The target is UPF0178 protein ETSY1_39685, a bacterial protein.

Target sequence: MPIWVDADACPAEIKDLLFRMSQRRNIPVCLVANRQMYTPPSSQVTFVYVPKEPDAADHYIVQHVAPNDIVITADIPLAAAAVDKKAQVISPRGEVFTADNVHERLAVRNLMQDLRSSGLVQGGPAPFKAQDRQKFADALDRAITKGERTTK

Starting binder, a 90-residue minibinder: SDTRESYERILEEMRDMYEYMKKNAPEYEEVLKYLKRFIDIIENYLEKDDDDDDKEEIVEELEEIYKILYKLVKKIKKEQKKKKKKKKNQ

Computed backbone of the complex, before any changes:
Amino acid sequence: MPIWVDADACPAEIKDLLFRMSQRRNIPVCLVANRQMYTPPSSQVTFVYVPKEPDAADHYIVQHVAPNDIVITADIPLAAAAVDKKAQVISPRGEVFTADNVHERLAVRNLMQDLRSSGLVQGGPAPFKAQDRQKFADALDRAITKGERTTK
Amino acid sequence: SDTRESYERILEEMRDMYEYMKKNAPEYEEVLKYLKRFIDIIENYLEKDDDDDDKEEIVEELEEIYKILYKLVKKIKKEQKKKKKKKKNQ
């Protein structure tokens, strides 16, 4: 039951938390990115380099993810695809994506992009906050515990 | 609940869009109308104690609003492109 990380947009403090949780819970973590980044000296942490192309990390994760695996991503299209693969999907801000919520989130994201490209709205996501870190930690802990109950 | 938290995040984003447009682009009255209706539906859903009874009904209603908003925004984008092409060709 590995944790797949869409690492190019993942905040450093979330990656640090993932590394500590991996060690503490003995859970494999696979970082997927198009650029080099720090990985700790751990047999539980793997790095996969992908080309600098749109969706390369998404395609890699979707191709390899299995049911009940954990996927960390802020990319809502990737989250929807991973939910369709029966993975447990968590954003770096602690939002848990399920079959019950991910398609509405995708629809809102698509509308936002259209409004932004038409100039009707502006702005990006709020800055990452300490409460986001705590929400992520809690969601990750629950996802690991749930995965342990469904796998031997 | 994860669904409740996701709808809370959606609501925050939609409120920001609505308030920005109301201030900066009030002439787009139909877009504002349907953004406001979307917000109202989610607010009502979140105010209930047991959300599961009405979820499928609000999903259908939200989907209809998405379709309307999608068409309105595509029309606006097409009109903006026509204006850009006329300027470039002049």

Every structure and every binding outcome below is computed by a structure prediction model; none has been measured in the laboratory.

## Design 1: L69H and Q80L

The starting design is the first incumbent, and this design makes two edits in its helix 3, L69H and Q80L. Together they are predicted to be severely damaging to binding. In the incumbent, binder L69 lies against target L111, while the side chain of binder Q80 hydrogen-bonds to the backbone of target S118. The variant's interface cannot be modelled with confidence, so its new contacts stay unknown. One likely factor is that leucine at position 80 cannot form the hydrogen bond that glutamine makes. The two edits are not separated, and the incumbent stays.

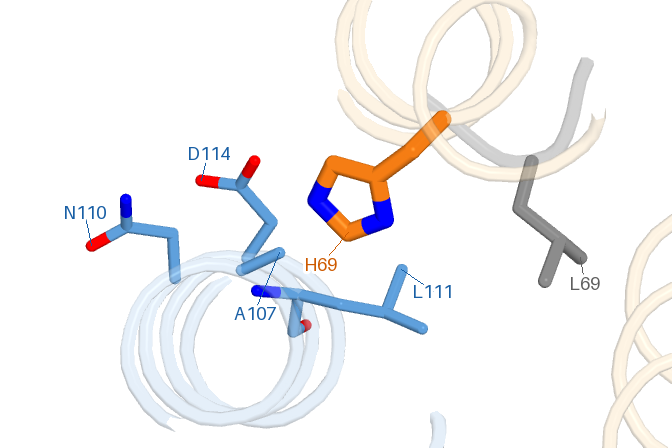
Close-up of L69H laid onto the earlier design's pose, with target residues A107, N110, L111 and D114; the old side chain is gray, the new one orange and the target blue. Here and below, any dashes link polar atoms that lie close in one sampled model; some don't hold up in repeat predictions, and the text doesn't count them.

## Design 2: S6T and R9E

The edits S6T and R9E both fall in helix 1. The pair is predicted to bind far worse than the incumbent. Binder S6 hydrogen-bonds to target E95 and touches target N101; T6 shifts to target R105 instead. Binder R9 hydrogen-bonds through its side chain to the backbone of target R93 and lies along target E95, though close to the like charge of target K135. E9 gains a salt bridge with K135 but now sits near E95. Repulsion between those two acids probably contributes, although S6T may share the blame. The starting design remains the incumbent.

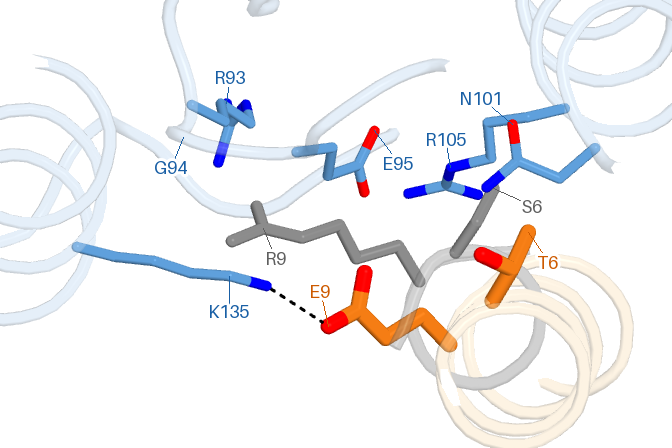
Close-up of R9E and S6T, with target residues R93, G94, E95, N101, R105 and K135.

## Design 3: S6R and Y70N

Here S6R in helix 1 is combined with Y70N in helix 3. The modelled interaction gets weaker, and the incumbent is kept. R6 still touches target N101 but loses the hydrogen bond that S6 makes to target E95. Position 70 has only light contact either way, with target D114 before and with L111 and D114 after. Nearby, binder D2 loses its contacts with target V96 and N101, and R9 loses its hydrogen bond to the R93 backbone, while Y7 gains one to target E104. Arginine's much greater size may disturb this end of the helix, but the edits are not tested apart.

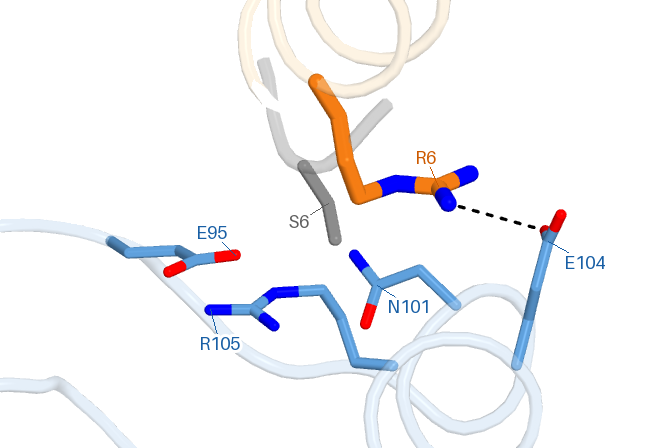
Close-up of S6R, with target residues E95, N101, E104 and R105.

## Design 4: Y20Q

This design carries one edit, Y20Q, in helix 1. It is predicted to bind better than the incumbent and takes its place, so Y20Q is carried forward. Binder Y20 rests on target L120, V121 and Q122. Q20 gives up the contact with L120, keeps V121 and adds a hydrogen bond from its side chain to the backbone of Q122. Binder M14 and M17 also reach target L111 in the new model. A plausible reason is that glutamine's polar side chain suits the exposed backbone here better than a large aromatic ring does.

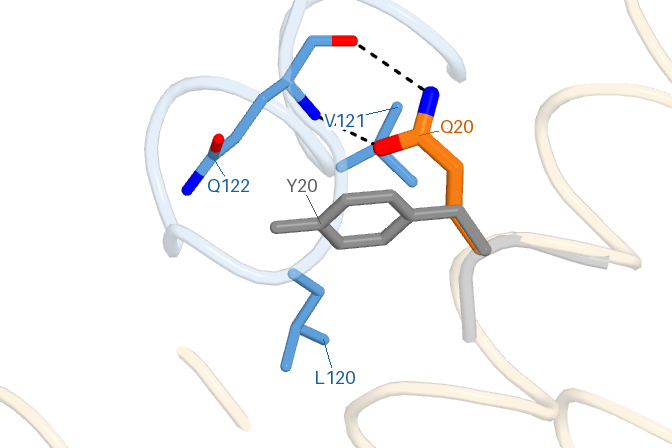
Close-up of Y20Q, with target residues L120, V121 and Q122.

## Design 5: V59A

The edit is V59A, in helix 3. It is predicted to be tolerated, with binding about the same, and the incumbent stands. Binder V59 has only a light contact with target E104, and A59 keeps a similar one. The backbone hydrogen bond from binder D2 to target N101 disappears from the model, without a visible penalty. Trimming a small nonpolar side chain beside a charged residue probably costs little because there is little contact to lose.

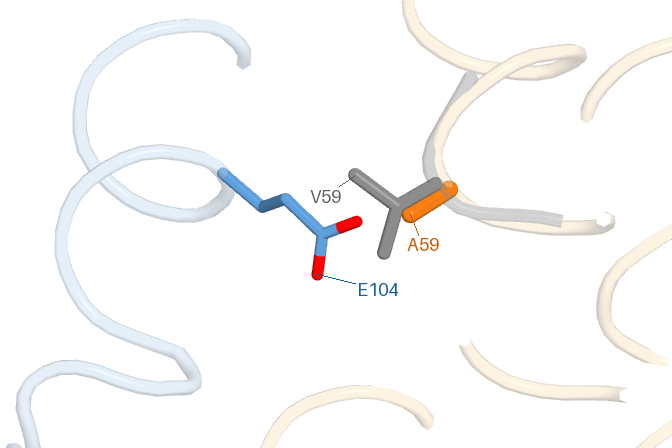
Close-up of V59A, with target residue E104.

## Design 6: F38V

F38V is the only edit, and the only one so far in helix 2. Predicted binding is essentially unchanged, and the edit is not carried forward. Binder F38 sits against target V108, whereas the shorter V38 has no lasting contact with the target. Elsewhere, binder Y66 turns to target E104, touching it and forming a hydrogen bond, while M14 loses L111. The gain at Y66 may offset the losses, though the contacts do not prove it.

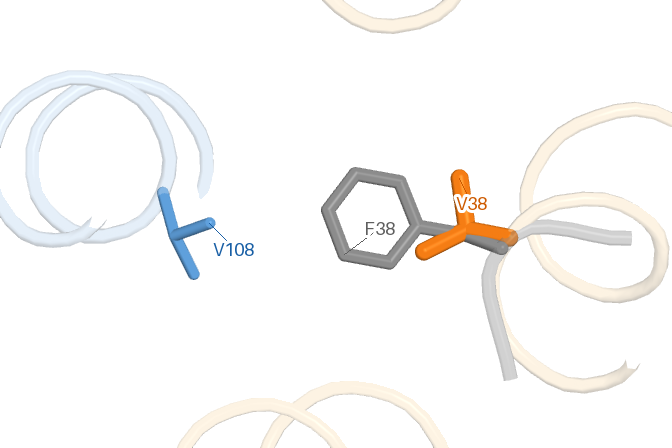
Close-up of F38V, with target residue V108.

## Design 7: T3N, S6K, Q20S and V73H

Four edits are made at once: T3N, S6K and Q20S in helix 1, and V73H in helix 3. This combination is predicted to impair binding severely, and the incumbent stays. Before the change, binder T3 lightly touches target D100 and N101, S6 sits on N101 and R105, Q20 holds V121 and the Q122 backbone, and V73 covers D114 and L115. No reliable interface is modelled afterwards. S6K would bring a positive charge towards target R105, which is one possible cause among four edits.

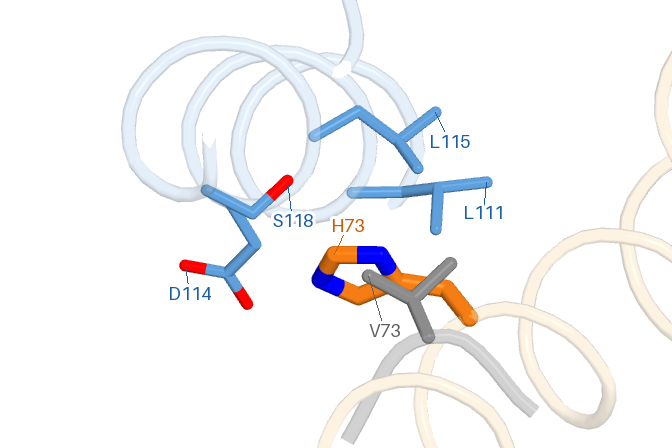
Close-up of V73H, with target residues L111, D114, L115 and S118.

## Design 8: L69Y

L69Y is a single edit in helix 3. The result is a much weaker modelled interaction, so leucine is retained. Y69 still lies against target L111, as L69 does. What changes is around it: binder M14 loses its own contact with L111, and the side chain of K55 loses its hydrogen bond to the backbone of target D100. The larger aromatic ring may fit poorly in the space that leucine fills.

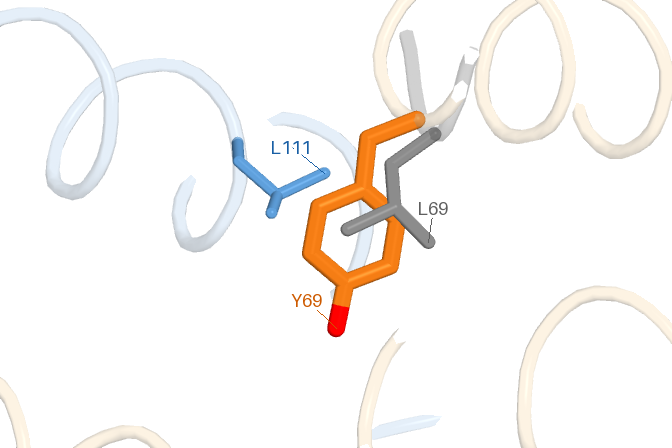
Close-up of L69Y, with target residue L111.

## Design 9: L35V and L69F

The edits are L35V in helix 2 and L69F in helix 3. Relative to the incumbent, the pair is predicted to bind far worse and is dropped. Binder L35 only grazes target L111, and V35 loses even that. F69 keeps the contact with L111, but binder M14 and M17 both lose theirs. Since phenylalanine is as nonpolar as leucine, its bulk is the likelier problem at position 69. L35V is not ruled out as a contributor.

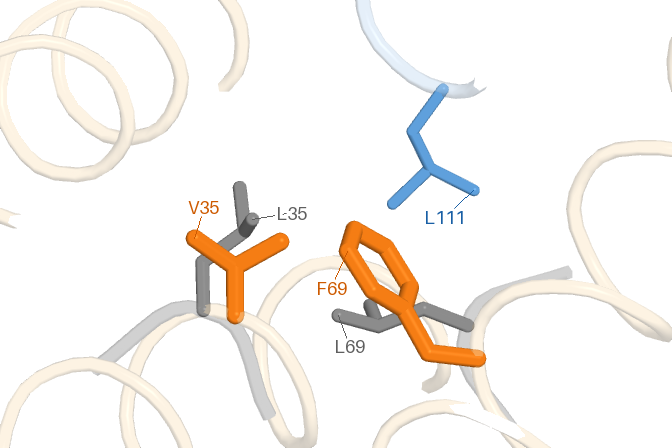
Close-up of L69F and L35V, with target residue L111.

## Design 10: S6D, R9S, M14E and Y66F

This design changes three helix 1 residues, S6D, R9S and M14E, and one in helix 3, Y66F. As a set they are predicted to be highly damaging, and none is carried forward. In the incumbent, binder S6 touches target N101 and R105, R9 lies on E95 near K135, M14 covers L111 and Y66 rests on A107. The variant has no dependable modelled interface to compare. M14E would set a charged side chain against nonpolar L111, a plausible fault, but the four edits cannot be told apart.

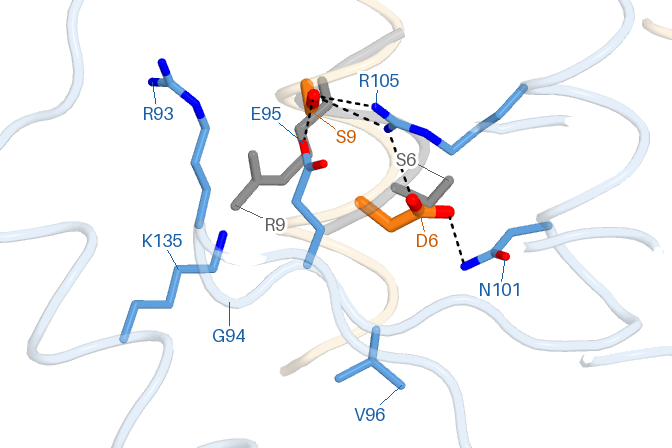
Close-up of S6D and R9S, with target residues R93, G94, E95, V96, N101, R105 and K135.

## Design 11: V73E

V73E is tested alone in helix 3. It is predicted to be strongly damaging, and the incumbent is unchanged. Binder V73 sits on target D114 and L115. E73 loses L115 and stays beside D114, now with a matching negative charge, although it gains a hydrogen bond to target S118. Repulsion between the two acids probably outweighs that new bond.

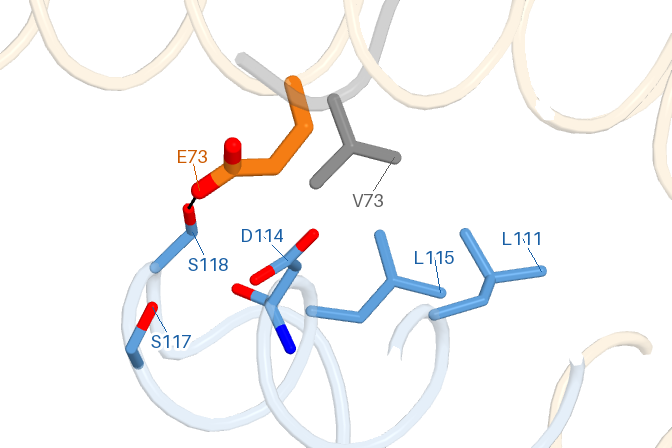
Close-up of V73E, with target residues L111, D114, L115, S117 and S118.

## Design 12: E13K

The edit E13K reverses a charge in helix 1. Binding is predicted to be worse, and E13 is kept. Binder E13 forms a salt bridge with target R105; K13 has only slight contact with R105 and V108. Binder E5 gains a salt bridge with target K135, which does not make up the difference. The simplest reading is that a positive charge is unwelcome next to R105.

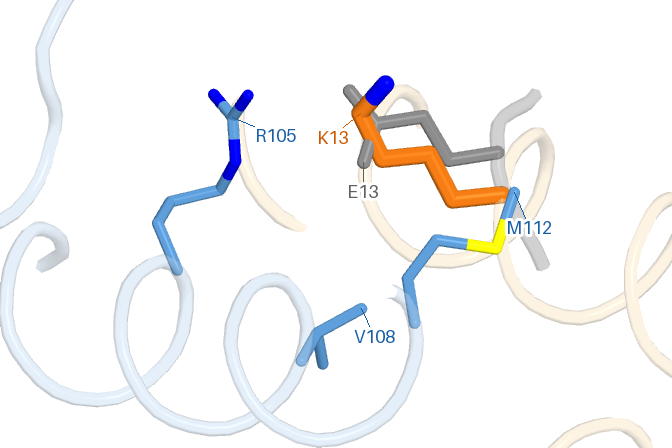
Close-up of E13K, with target residues R105, V108 and M112.

## Design 13: K55N

In helix 3, K55N replaces a long charged side chain with a short neutral one. The edit is predicted to be tolerated, neither helping nor hurting, and the incumbent remains. Binder K55 hydrogen-bonds through its side chain to the backbone of target D100, while N55 keeps only a faint contact with that residue. Binder E63 also comes close to target E104, an unfavorable pairing of like charges. The contacts alone would suggest a loss, so they do not explain this result.

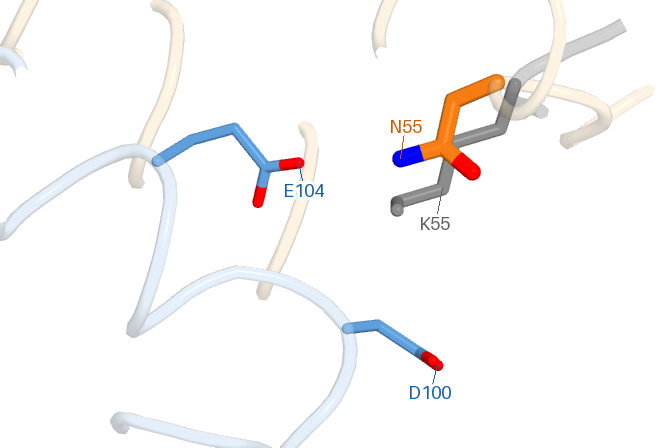
Close-up of K55N, with target residues D100 and E104.

## Design 14: D2P and Y66F

Two edits are combined, D2P at the start of helix 1 and Y66F in helix 3. They are predicted to improve binding, and both join the new incumbent. P2 keeps what D2 has: contact with target V96 and a backbone hydrogen bond to target N101. F66 still covers target A107, as Y66 does, and also reaches V108. Losing the polar hydroxyl probably suits these nonpolar neighbors, but D2P may contribute too.

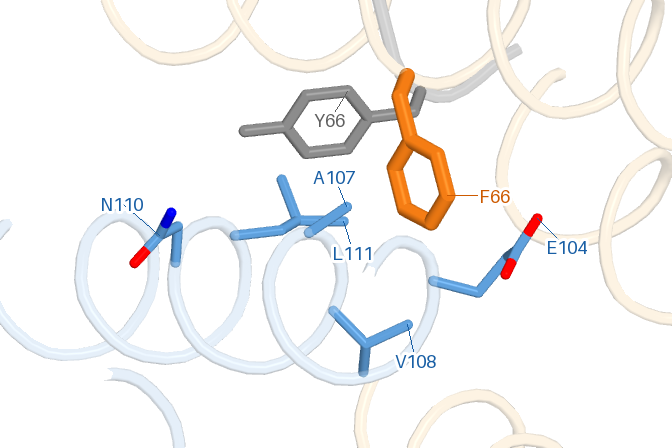
Close-up of Y66F, with target residues E104, A107, V108, N110 and L111.

## Design 15: V73K

Position 73 is edited again, this time as V73K. The modelled interaction is weaker than the incumbent's, and valine stays. K73 forms a salt bridge with target D114 but gives up the contact V73 has with L115. At the same time binder K77 loses its own salt bridge with D114 and its hydrogen bond to target S117. The new lysine probably competes with K77 for the same acid, so little charge attraction is gained.

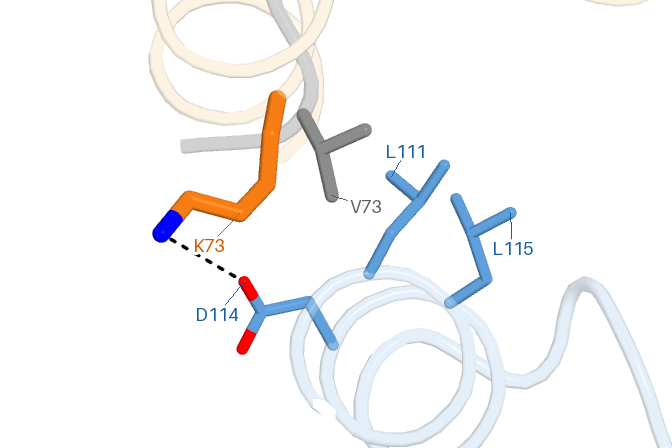
Close-up of V73K, with target residues L111, D114 and L115.

## Design 16: R9M and L69N

R9M in helix 1 is paired with L69N in helix 3. The pair is predicted to bind worse, and the incumbent holds. Binder R9 hydrogen-bonds to the R93 backbone and forms a salt bridge with target E95; M9 keeps only contact with E95. N69 exchanges target L111 for a hydrogen bond to the backbone of A107. Binder M14 loses V108, and K55 loses D100. Polar asparagine is a poor match for nonpolar L111, though the share of R9M is unknown.

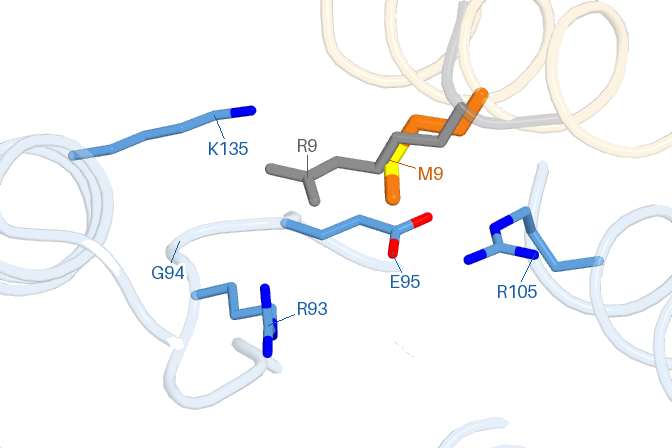
Close-up of R9M, with target residues R93, G94, E95, R105 and K135.

## Design 17: M21I

M21I exchanges one nonpolar side chain for another in helix 1. Predicted binding is about equal to the incumbent's, which is kept. I21 holds target L120 and V121, as M21 does, and adds L115, while binder M14 loses V108. The similar nonpolar character of the two residues probably accounts for the small effect.

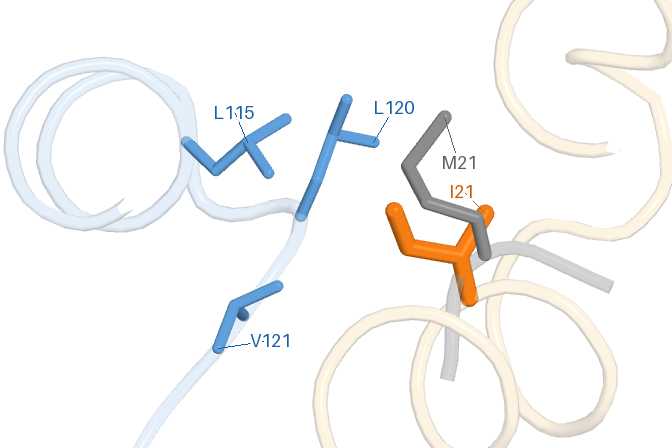
Close-up of M21I, with target residues L115, L120 and V121.

## Design 18: E5M, R9I, M17A and Q80R

Three edits lie in helix 1, E5M, R9I and M17A, and one in helix 3, Q80R. The set is predicted to be advantageous, and all four edits are carried forward. M5 rests on target G94 and E95, where E5 only skims G94. I9 keeps E95 but loses the polar bonds of R9. A17 retains just M112 of the four target residues M17 touches. R80 keeps the hydrogen bond to the S118 backbone and adds L120. Binder E12 gains a salt bridge with target R93, while E13 loses the one with R105. Removing R9 also removes a like charge near target K135, which may help, but no single edit can be credited.

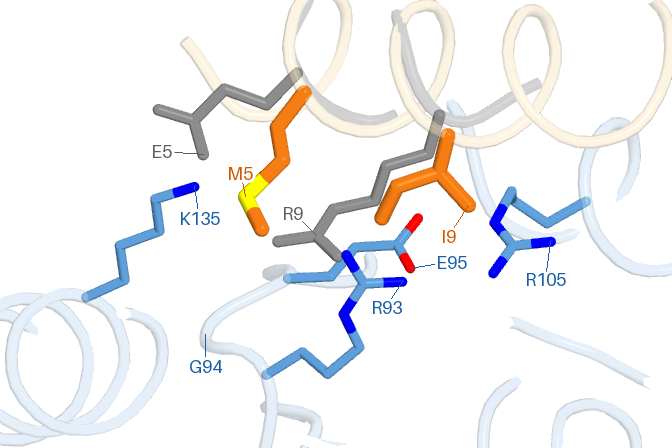
Close-up of R9I and E5M, with target residues R93, G94, E95, R105 and K135.

## The final design

Design 18 is the overall best, predicted to bind far better than the starting design. It carries D2P, E5M, R9I, M17A, Y20Q, Y66F and Q80R.

Final sequence: SPTRMSYEIILEEMRDAYEQMKKNAPEYEEVLKYLKRFIDIIENYLEKDDDDDDKEEIVEELEEIFKILYKLVKKIKKERKKKKKKKKNQ

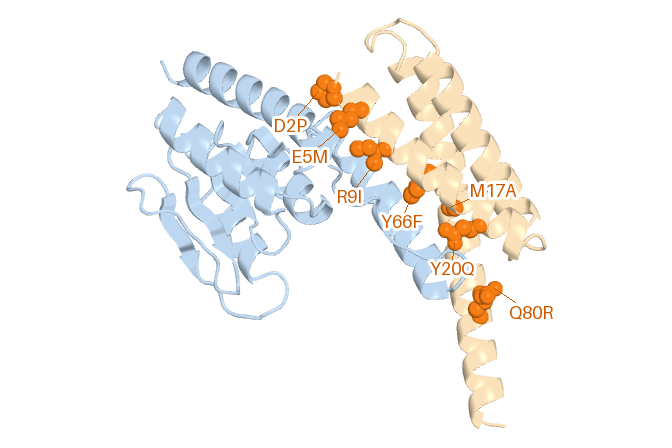
The whole final complex, target pale blue and binder pale orange, with the side chains that differ from the start as orange spheres.

## What this target wants from a binder

The predictions favor a nonpolar center in helix 3. Leucine at 69, facing target L111, is the clearest case: histidine, tyrosine, phenylalanine and asparagine all accompany losses, though only tyrosine is tested alone. Valine at 73, beside D114 and L115, is similar. Glutamate and lysine each fail there alone, and histidine fails within a group. Phenylalanine at 66 appears in one improved design and one failed group, so its support is real but shared.

Around that center, polar side chains are favored where they meet the target's backbone or charges. Q20 reaches the Q122 backbone, and its benefit is isolated. At 80, glutamine and arginine both bond to the S118 backbone, while leucine appears only in a failed pair. K77 pairs with D114.

Helix 1 calls for care with charge. Lysine at 13, near R105, is predicted to be harmful, yet the best design does without the E13 salt bridge. At 9, isoleucine belongs to a successful set, while glutamate, serine and methionine occur only in failed combinations. Every replacement of S6 also sits in a failed combination, so keeping serine is the cautious choice.

Positions 21, 38, 55 and 59 tolerate the single edits tried. What the predictions advise against is bulk at 69, charge at 73, and an acid placed beside target E95 or D114.